Side chain changes in a nanobody against a bacterial 4Fe-4S domain protein

The starting design was a 123-residue nanobody, modelled with all three CDRs against a helical patch and neighbouring loops of a bacterial 4Fe-4S His(Cys)3-ligated-type domain-containing protein. Every structure and binding effect here was computed, not measured.

Target sequence: MEVGERTRVWELIEACPEMEKFFAERNMYCRTCKGRENCTLRKVAYYYGLLPVEKWIEEVRNEFKRRCLKPKVVKAPSRG

Starting nanobody: QVQLQESGGGLVQAGGSLRLSCTTSGRTSSILLISWFRQAPGEEREFVGAIVIRTDTTDYADSVKGRFTISRDNAKNTFYLQMNSLKTEDTAVYYCAALDMDLDDGDDEEHYWGQGTQVTVSS

Computed backbone of the complex, before any changes:
Amino acid sequence: MEVGERTRVWELIEACPEMEKFFAERNMYCRTCKGRENCTLRKVAYYYGLLPVEKWIEEVRNEFKRRCLKPKVVKAPSRG
Amino acid sequence: QVQLQESGGGLVQAGGSLRLSCTTSGRTSSILLISWFRQAPGEEREFVGAIVIRTDTTDYADSVKGRFTISRDNAKNTFYLQMNSLKTEDTAVYYCAALDMDLDDGDDEEHYWGQGTQVTVSS
Repeated sequence: MEVGERTRVWELIEACPEMEKFFAERNMYCRTCKGRENCTLRKVAYYYGLLPVEKWIEEVRNEFKRRCLKPKVVKAPSRG
Repeated sequence: QVQLQESGGGLVQAGGSLRLSCTTSGRTSSILLISWFRQAPGEEREFVGAIVIRTDTTDYADSVKGRFTISRDNAKNTFYLQMNSLKTEDTAVYYCAALDMDLDDGDDEEHYWGQGTQVTVSS
């Protein structure tokens, strides 16, 4: 999935449940948000003072890659 | 539901200083962020800087870093943009804007906006 500033927290956790731990480790809104559907990564940044937002998004992308992306078990991609 | 009013704009010589004010009123309890933007004639609106309400964390565009400072006075519901070492390229209409936690990120207008205040820097 593409991780950007308008990515919702629930979309991220649905794609990779391990990301719930990432937010919990930082005591972030995942548990107390009015609705996870409305919490985008940029709103998280603005609530917690994580500026510039681009650095926060890059951190989330790196953690998503580390926790959620597995090495491909299939051979190298082929041209379609 | 949120009103923003900028003030303090005017004419100033290059190298000078100016302080803008942004007074907030109405239903302000859900505001996440106060930002300053500027727009020169014929250009798109440009981010200048922002302050996060909960933490007082600030961020600035590279073009103003070290010259501009955002601060606040909670007793007056007012945010300030202190502009130092002004340059002619800082000439623009300056806007303050409030990002509200309850506004949907998918809407075209995610902020409440002030009317703007003109800043003109002469050489």

Numbering runs sequentially along each chain and follows no antibody scheme. In CDR1, L32 and L33 lay against the target's Y46, with L32 also reaching K43 and Y47. CDR2 covered the target from Y46 to L51. The acidic CDR3 hydrogen-bonded to target K43 and R6 and formed salt bridges with target R8, K34 and R42. Each step was made on the working design, meaning the best so far, and compared with it.

Step 1 was R54L+T55A in CDR2. R54 had hydrogen-bonded to the backbone of target Y47 and leaned on Y47 and Y48, while T55 touched target G49. The pair produced weaker predicted binding and was dropped. The variant could not be placed reliably on the target, and neither mutation could be blamed separately.

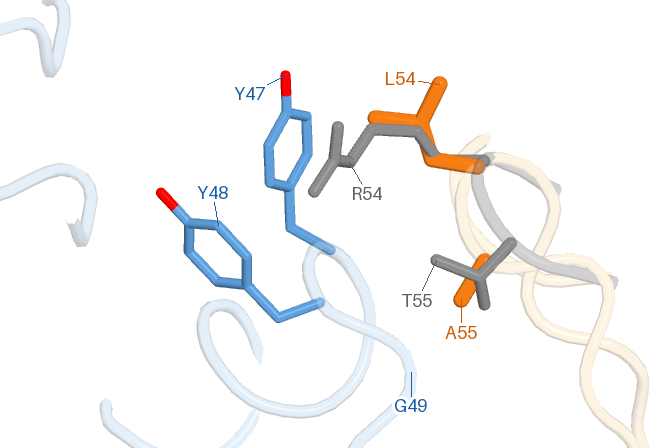
R54L+T55A laid onto the earlier design's pose near target Y47, Y48 and G49, with old side chains gray, new ones orange and target residues blue. Only one of the repeated predictions is pictured each time, with dashes for its possible hydrogen bonds; the description keeps to bonds found in a majority of the models.

Step 2, L33V, shortened a CDR1 leucine that rested on target Y46. The modelled hold on the target loosened, and leucine stayed. No dependable pose emerged. Valine may have reached the ring less well in this sequence, though that was only an inference.

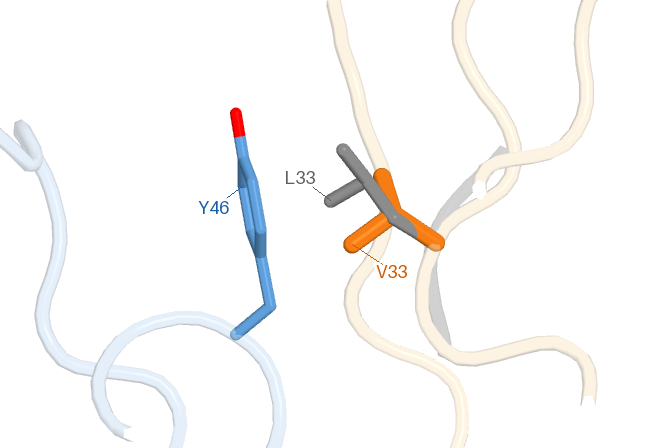
L33V beside target Y46.

Step 3, R54V, replaced the CDR2 arginine that bonded to target Y47 and touched Y48. This variant was predicted to gain affinity and became the working design. V54 only grazed target Y46, Y47 and G49, and binder V52 and T57 left G49, but binder D100 gained a backbone hydrogen bond to target K43. Since local contact decreased, any benefit may have come from how the loops settled.

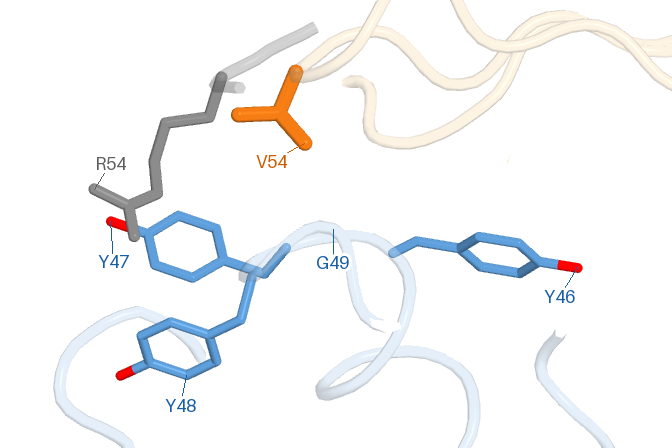
R54V with target Y46, Y47, Y48 and G49.

Step 4, L33I+L99F, changed a CDR1 leucine and a CDR3 leucine that both met target Y46. With these, the binder appeared in the model to bind far less tightly, and both were discarded. There was no trustworthy pose to inspect. A phenyl ring may have crowded the tyrosine, but the altered branching at 33 could also have mattered.

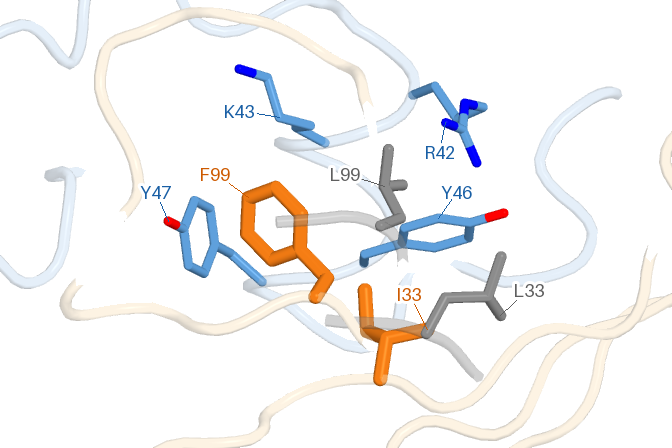
L33I+L99F among target R42, K43, Y46 and Y47.

Step 5, V52G, removed a CDR2 side chain that touched target Y46 and L51. The computed result was weaker binding, so valine remained. The variant's placement was uncertain. Glycine plausibly left a gap between those two target residues and made the loop more flexible.

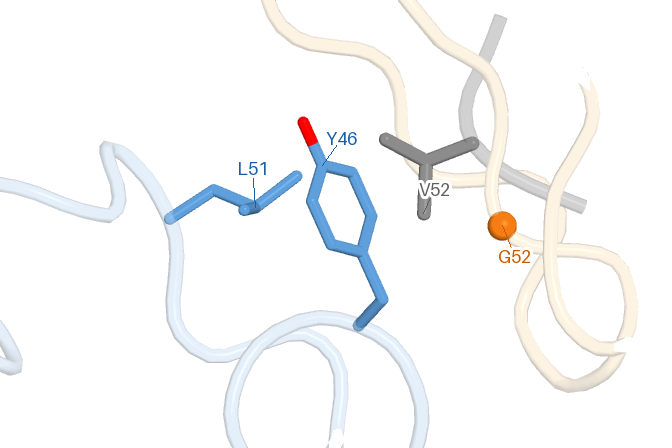
V52G near target Y46 and L51.

Step 6, D107E, lengthened a CDR3 acid that skimmed target R8. The predicted hold stayed about the same, and the mutation was not carried forward. E107 brushed target R6, binder T55 met target L51, and binder E109 gained a salt bridge to target R42. A swap that preserved charge at the rim probably had little to disturb.

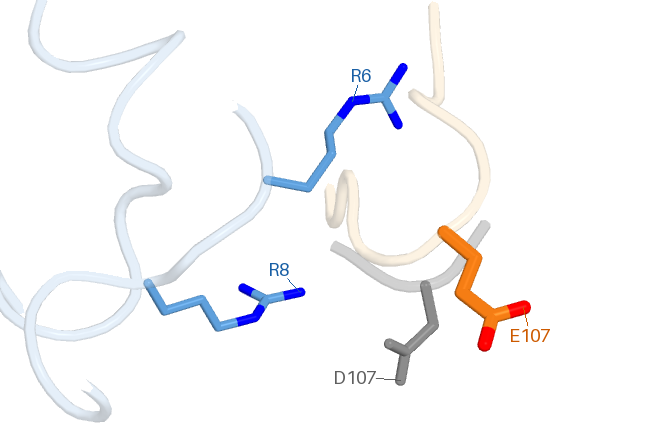
D107E with target R6 and R8.

Step 7, D100Y, put an aromatic ring on the CDR3 residue that had a backbone hydrogen bond with target K43. The variant lost a great deal of predicted affinity and was set aside. No reliable complex was available to explain this. The small aspartate may have supported a loop shape that tyrosine could not, or its charge may have suited the basic surface.

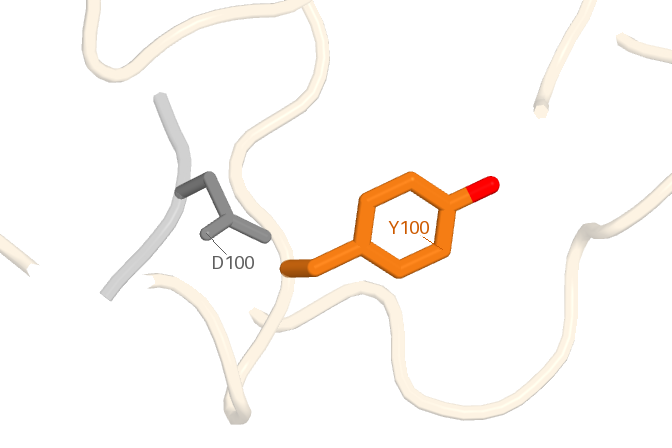
D100Y, with no target residue close enough to be drawn.

Step 8 was V52T+V54R in CDR2, where V52 sat against target Y46 and L51 and V54 only skirted Y46, Y47 and G49. With both mutations the binder was predicted to bind more tightly, and this became the working design. T52 kept valine's partners, and R54 recovered its hydrogen bond to the Y47 backbone. Binder T57 met target G49 and binder D59 met target L51 and P52, although D100 lost its bond to target K43.

This sequence differed from the start only by V52T, so threonine accounted for its predicted advantage over the start. Threonine has nearly the shape of valine, and its hydroxyl may have suited a partly exposed site.

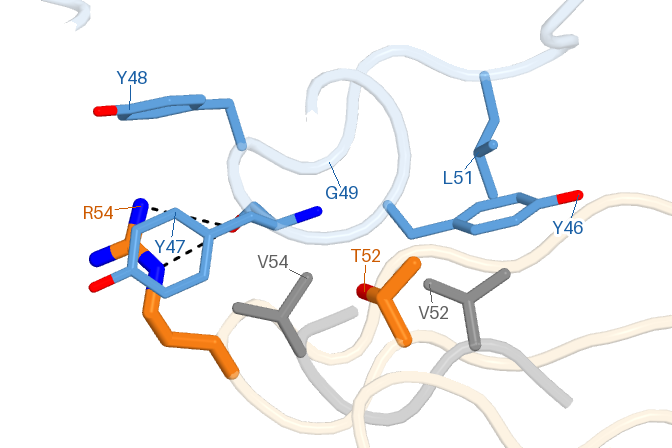
V52T+V54R along target Y46, Y47, Y48, G49 and L51.

Step 9 was L32D+L103T. L32 in CDR1 lay against target K43, Y46 and Y47, and L103 in CDR3 had a backbone hydrogen bond with K43. What the pair produced was much weaker modelled binding, and both leucines stayed. D32 kept only Y47, and T103 had no stable contact. Binder D105 lost its ties to target T40 and its salt bridge to R42, despite new contacts for binder M101 and D108. Placing a carboxylate against aromatic rings was probably costly, but the disturbed CDR3 offered another explanation.

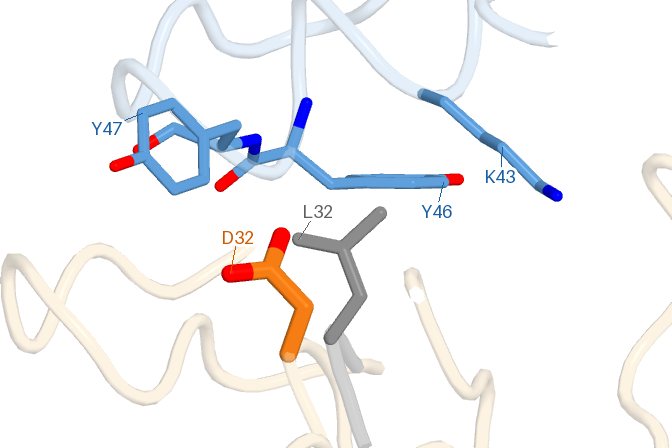
L32D against target K43, Y46 and Y47.

Step 10, L33M+D104W, changed the CDR1 contact with target Y46 and the CDR3 salt bridge to target R8. The computed hold loosened, leaving the working design as it was. M33 still met Y46, W104 spread over target R8, N38 and T40, and binder D59 slipped off target P52. The broad tryptophan contact may not have repaid the lost charge pair, though the flexible methionine could have shared the cost.

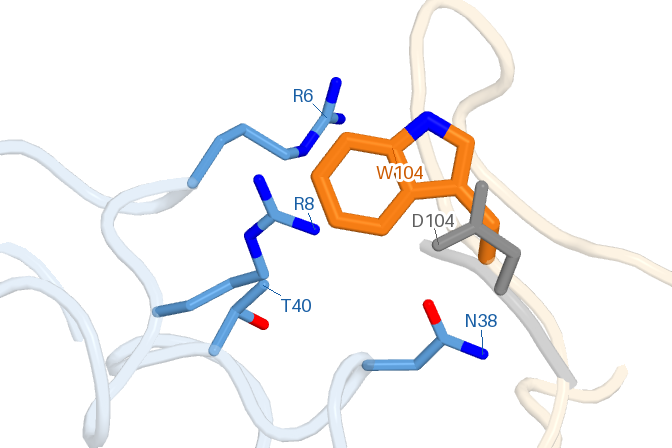
D104W with target R6, R8, N38 and T40.

Step 11, D104Y+G106E, replaced that same aspartate and a CDR3 glycine whose backbone bonded to target R6. The variant was expected to keep about the same affinity and was not adopted. Y104 lightly touched target R8 and N38, and E106 just reached R6. Two polar interactions disappeared without a net penalty, suggesting that neither was essential.

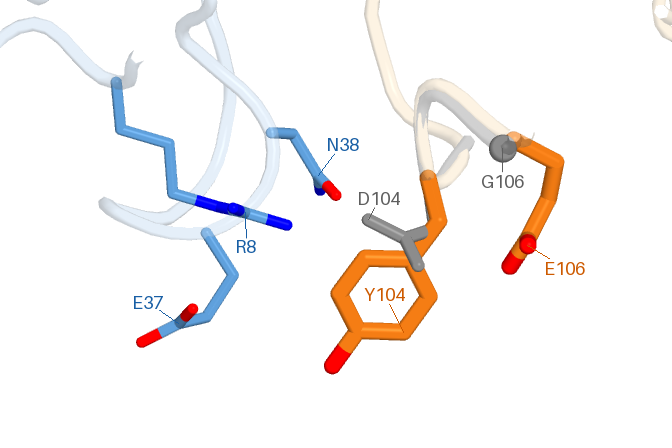
D104Y+G106E near target R8, E37 and N38.

Step 12, L33V+D104P, again altered the leucine on target Y46 and the aspartate paired with target R8. With these, the binder appeared to bind more tightly in the model, and both entered the working design. V33 kept the Y46 contact, P104 grazed target N38, and binder D100 regained its backbone hydrogen bond to target K43. Proline restricts the backbone and may have steadied CDR3 in a useful shape. L33V alone had fared worse in step 2, which pointed toward proline, but the backgrounds differed and the credit remained uncertain.

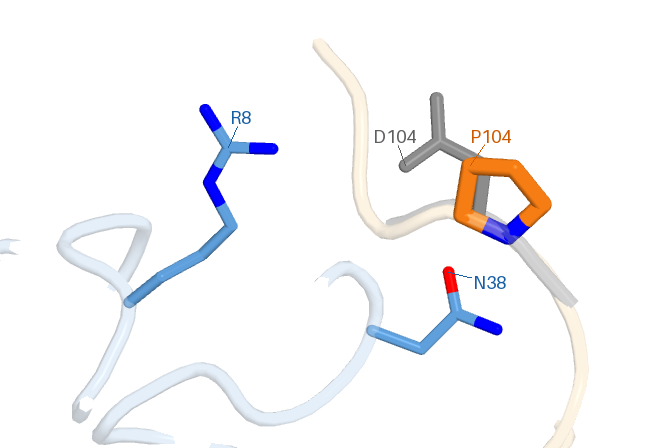
D104P beside target R8 and N38.

Step 13 was D59N+L103P. D59 in CDR2 rested on target L51 and P52, and L103 had its backbone hydrogen bond with target K43. The predicted result was far weaker binding, and neither was kept. N59 had no lasting contact, and P103 hardly reached K43. Binder D102 lost its bond to target N38 and D105 its salt bridge to target R6, which paired with binder E109 instead. Proline lacks an amide hydrogen, and two in a row may have distorted CDR3, although D59N was not tested alone.

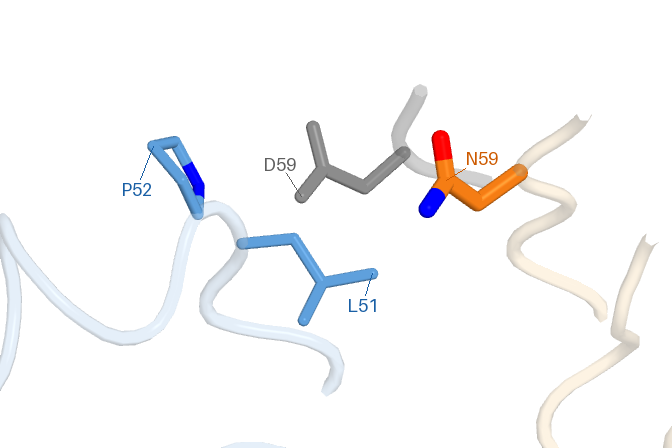
D59N next to target L51 and P52.

Step 14, T57N+L99W, changed a CDR2 threonine touching target G49 and L51 and the CDR3 leucine touching target R42 and Y46. The modelled hold loosened sharply, and the pair was dropped. N57 kept only G49, while W99 added target K43. However, binder L32 and D100 lost their K43 contacts, and binder T52 traded Y46 for G49. The bulky indole may have displaced its neighbours, with the lost L51 contact as a possible further cost.

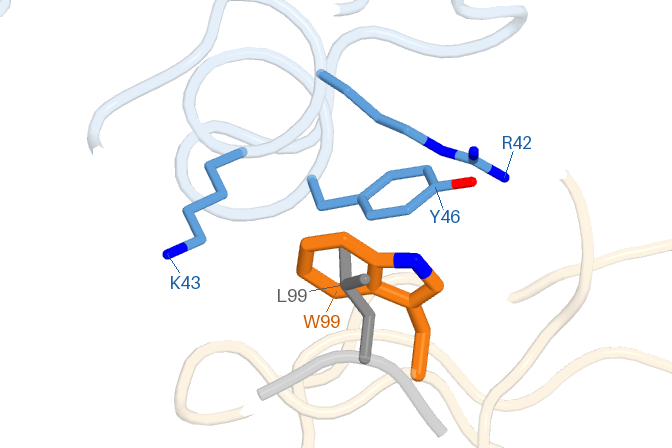
L99W among target R42, K43 and Y46.

Step 15 was L32T+T52D, at a CDR1 position contacting target K43 and Y47 and a CDR2 position contacting target Y46 and L51. The variant suffered a large loss of predicted affinity and was rejected. Its pose could not be settled. Both mutations increased polarity against largely nonpolar surfaces, which probably made shedding water more expensive.

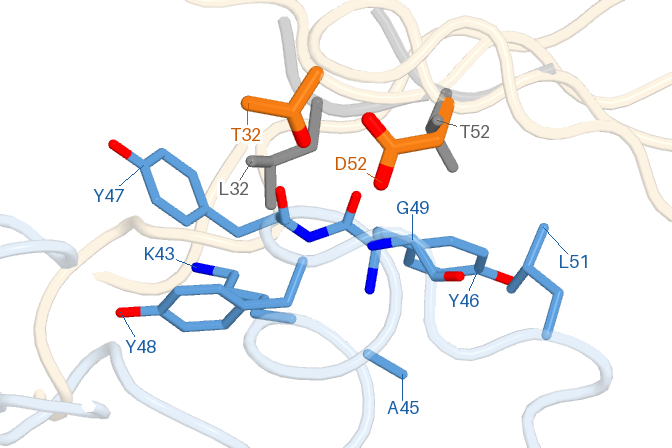
L32T+T52D laid onto the earlier design's pose, near target K43, Y46, Y47 and L51.

Step 16, P104Y, replaced the CDR3 proline that only brushed target N38. With tyrosine the binder was computed to bind less tightly, so proline stayed. Y104 made marginal contact with target R8 and N38. Binder L99 and D105 no longer nestled against target R42, and D100 lost its bond to target K43. These losses elsewhere in the loop supported the idea that proline helped through shape.

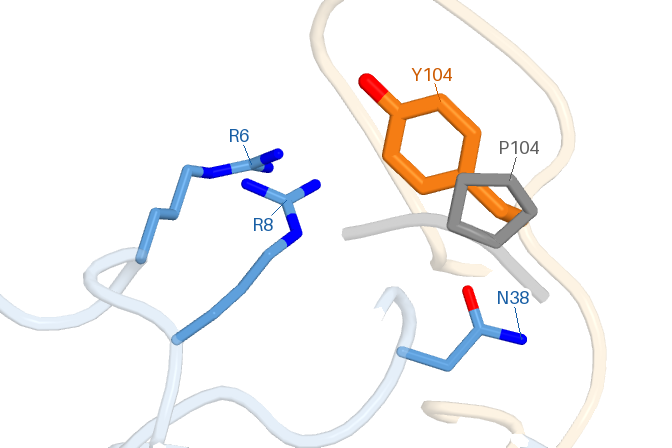
P104Y with target R6, R8 and N38.

Step 17 was L99W alone, enlarging the CDR3 side chain against target R42 and Y46. It produced far weaker predicted binding, and leucine was retained. W99 kept both partners, but binder D100, D102 and D105 lost polar interactions with target K43, N38 and R6, respectively. Binder D108 gained a salt bridge to R42 while approaching the like-charged target E5. Tryptophan was thus enough to do the damage, probably by pushing CDR3 out of register.

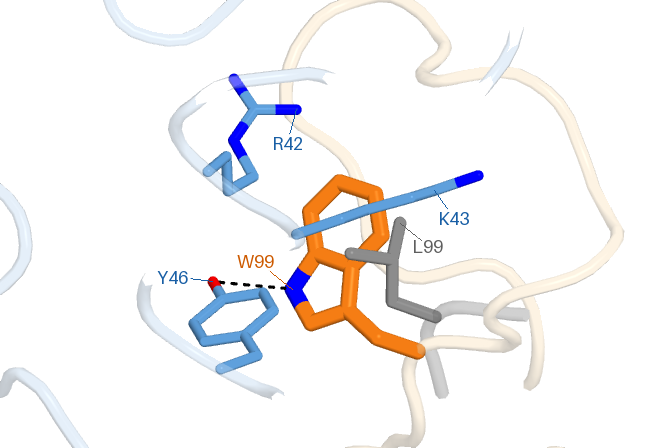
L99W beside target R42, K43 and Y46.

Step 18, D59N+E110I, neutralized two acids, one in CDR2 against target L51 and P52 and one in CDR3 paired with target R42. The predicted hold slackened, and the working design was unchanged. N59 kept its contacts, whereas I110 scarcely met R42. Binder E109 moved against R42 and close to target E5, and binder D105 lost its salt bridge to target R6. That less favourable arrangement of charges may have mattered, but it could not be assigned to either mutation.

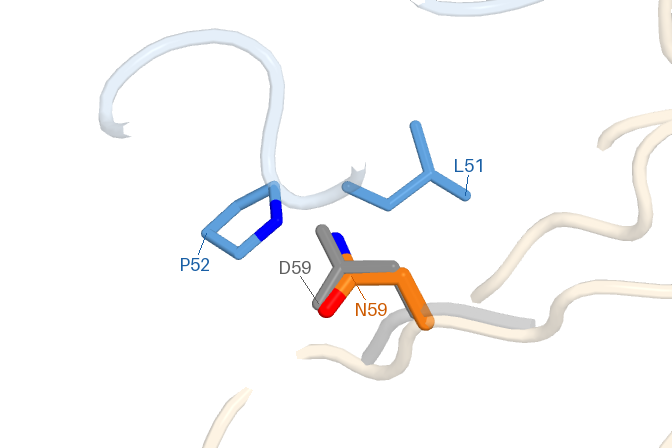
D59N with target L51 and P52.

Step 19, E110F, exchanged the glutamate paired with target R42 for an aromatic residue. The variant roughly kept the predicted affinity of the working design and did not replace it. F110 just reached target Y46, and binder D105 lost close contact with target R42 and K43. The salt bridge from position 110 therefore seemed dispensable, perhaps because water competed for it.

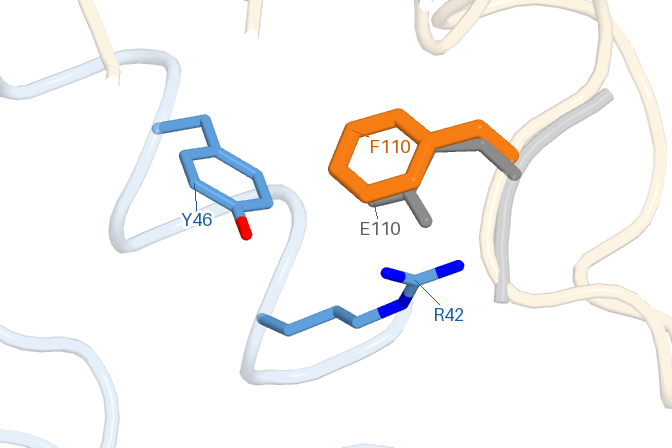
E110F near target R42 and Y46.

The best design overall came from step 12. It carried L33V+V52T+D104P relative to the start, ranked far above it in predicted binding, and had a confidently modelled interface.

Final nanobody: QVQLQESGGGLVQAGGSLRLSCTTSGRTSSILVISWFRQAPGEEREFVGAITIRTDTTDYADSVKGRFTISRDNAKNTFYLQMNSLKTEDTAVYYCAALDMDLPDGDDEEHYWGQGTQVTVSS

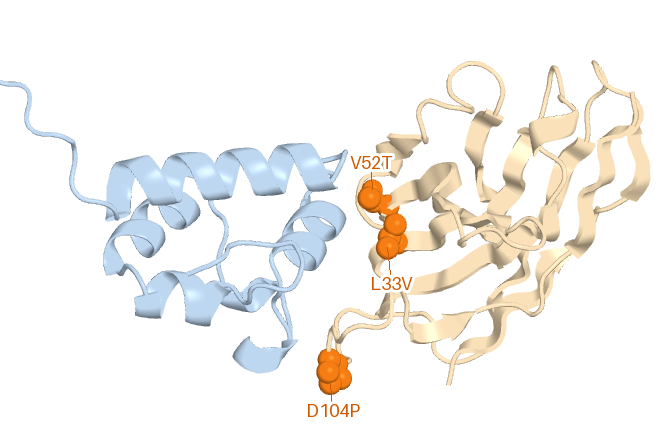
The whole final complex, with the target pale blue, the binder pale orange and the side chains that differ from the start as orange spheres.

Against target Y46, Y47 and L51, the predictions favored modest, uncharged side chains at the centre of the binder's interface: leucine at 32 and 99, threonine at 52, and an aliphatic residue at 33, where valine did well alongside P104. Binder T57 and D59 covered the edge at target G49, L51 and P52. At binder position 54, arginine supplied a hydrogen bond, but valine was also viable.

Against target R6, R42 and K43, they favored an acidic CDR3 with its backbone hydrogen bonds intact, keeping D100, L103 and the well-connected D105, with proline at 104. Positions 106, 107 and 110 allowed some variation. The changes to avoid were large aromatics at 99 or 100 and glycine at 52, and, on the less certain evidence of paired mutations, polar residues at 32, a charge at 52 and proline at 103. Preserving the fit of the loops generally counted for more in these predictions than enlarging any one side chain.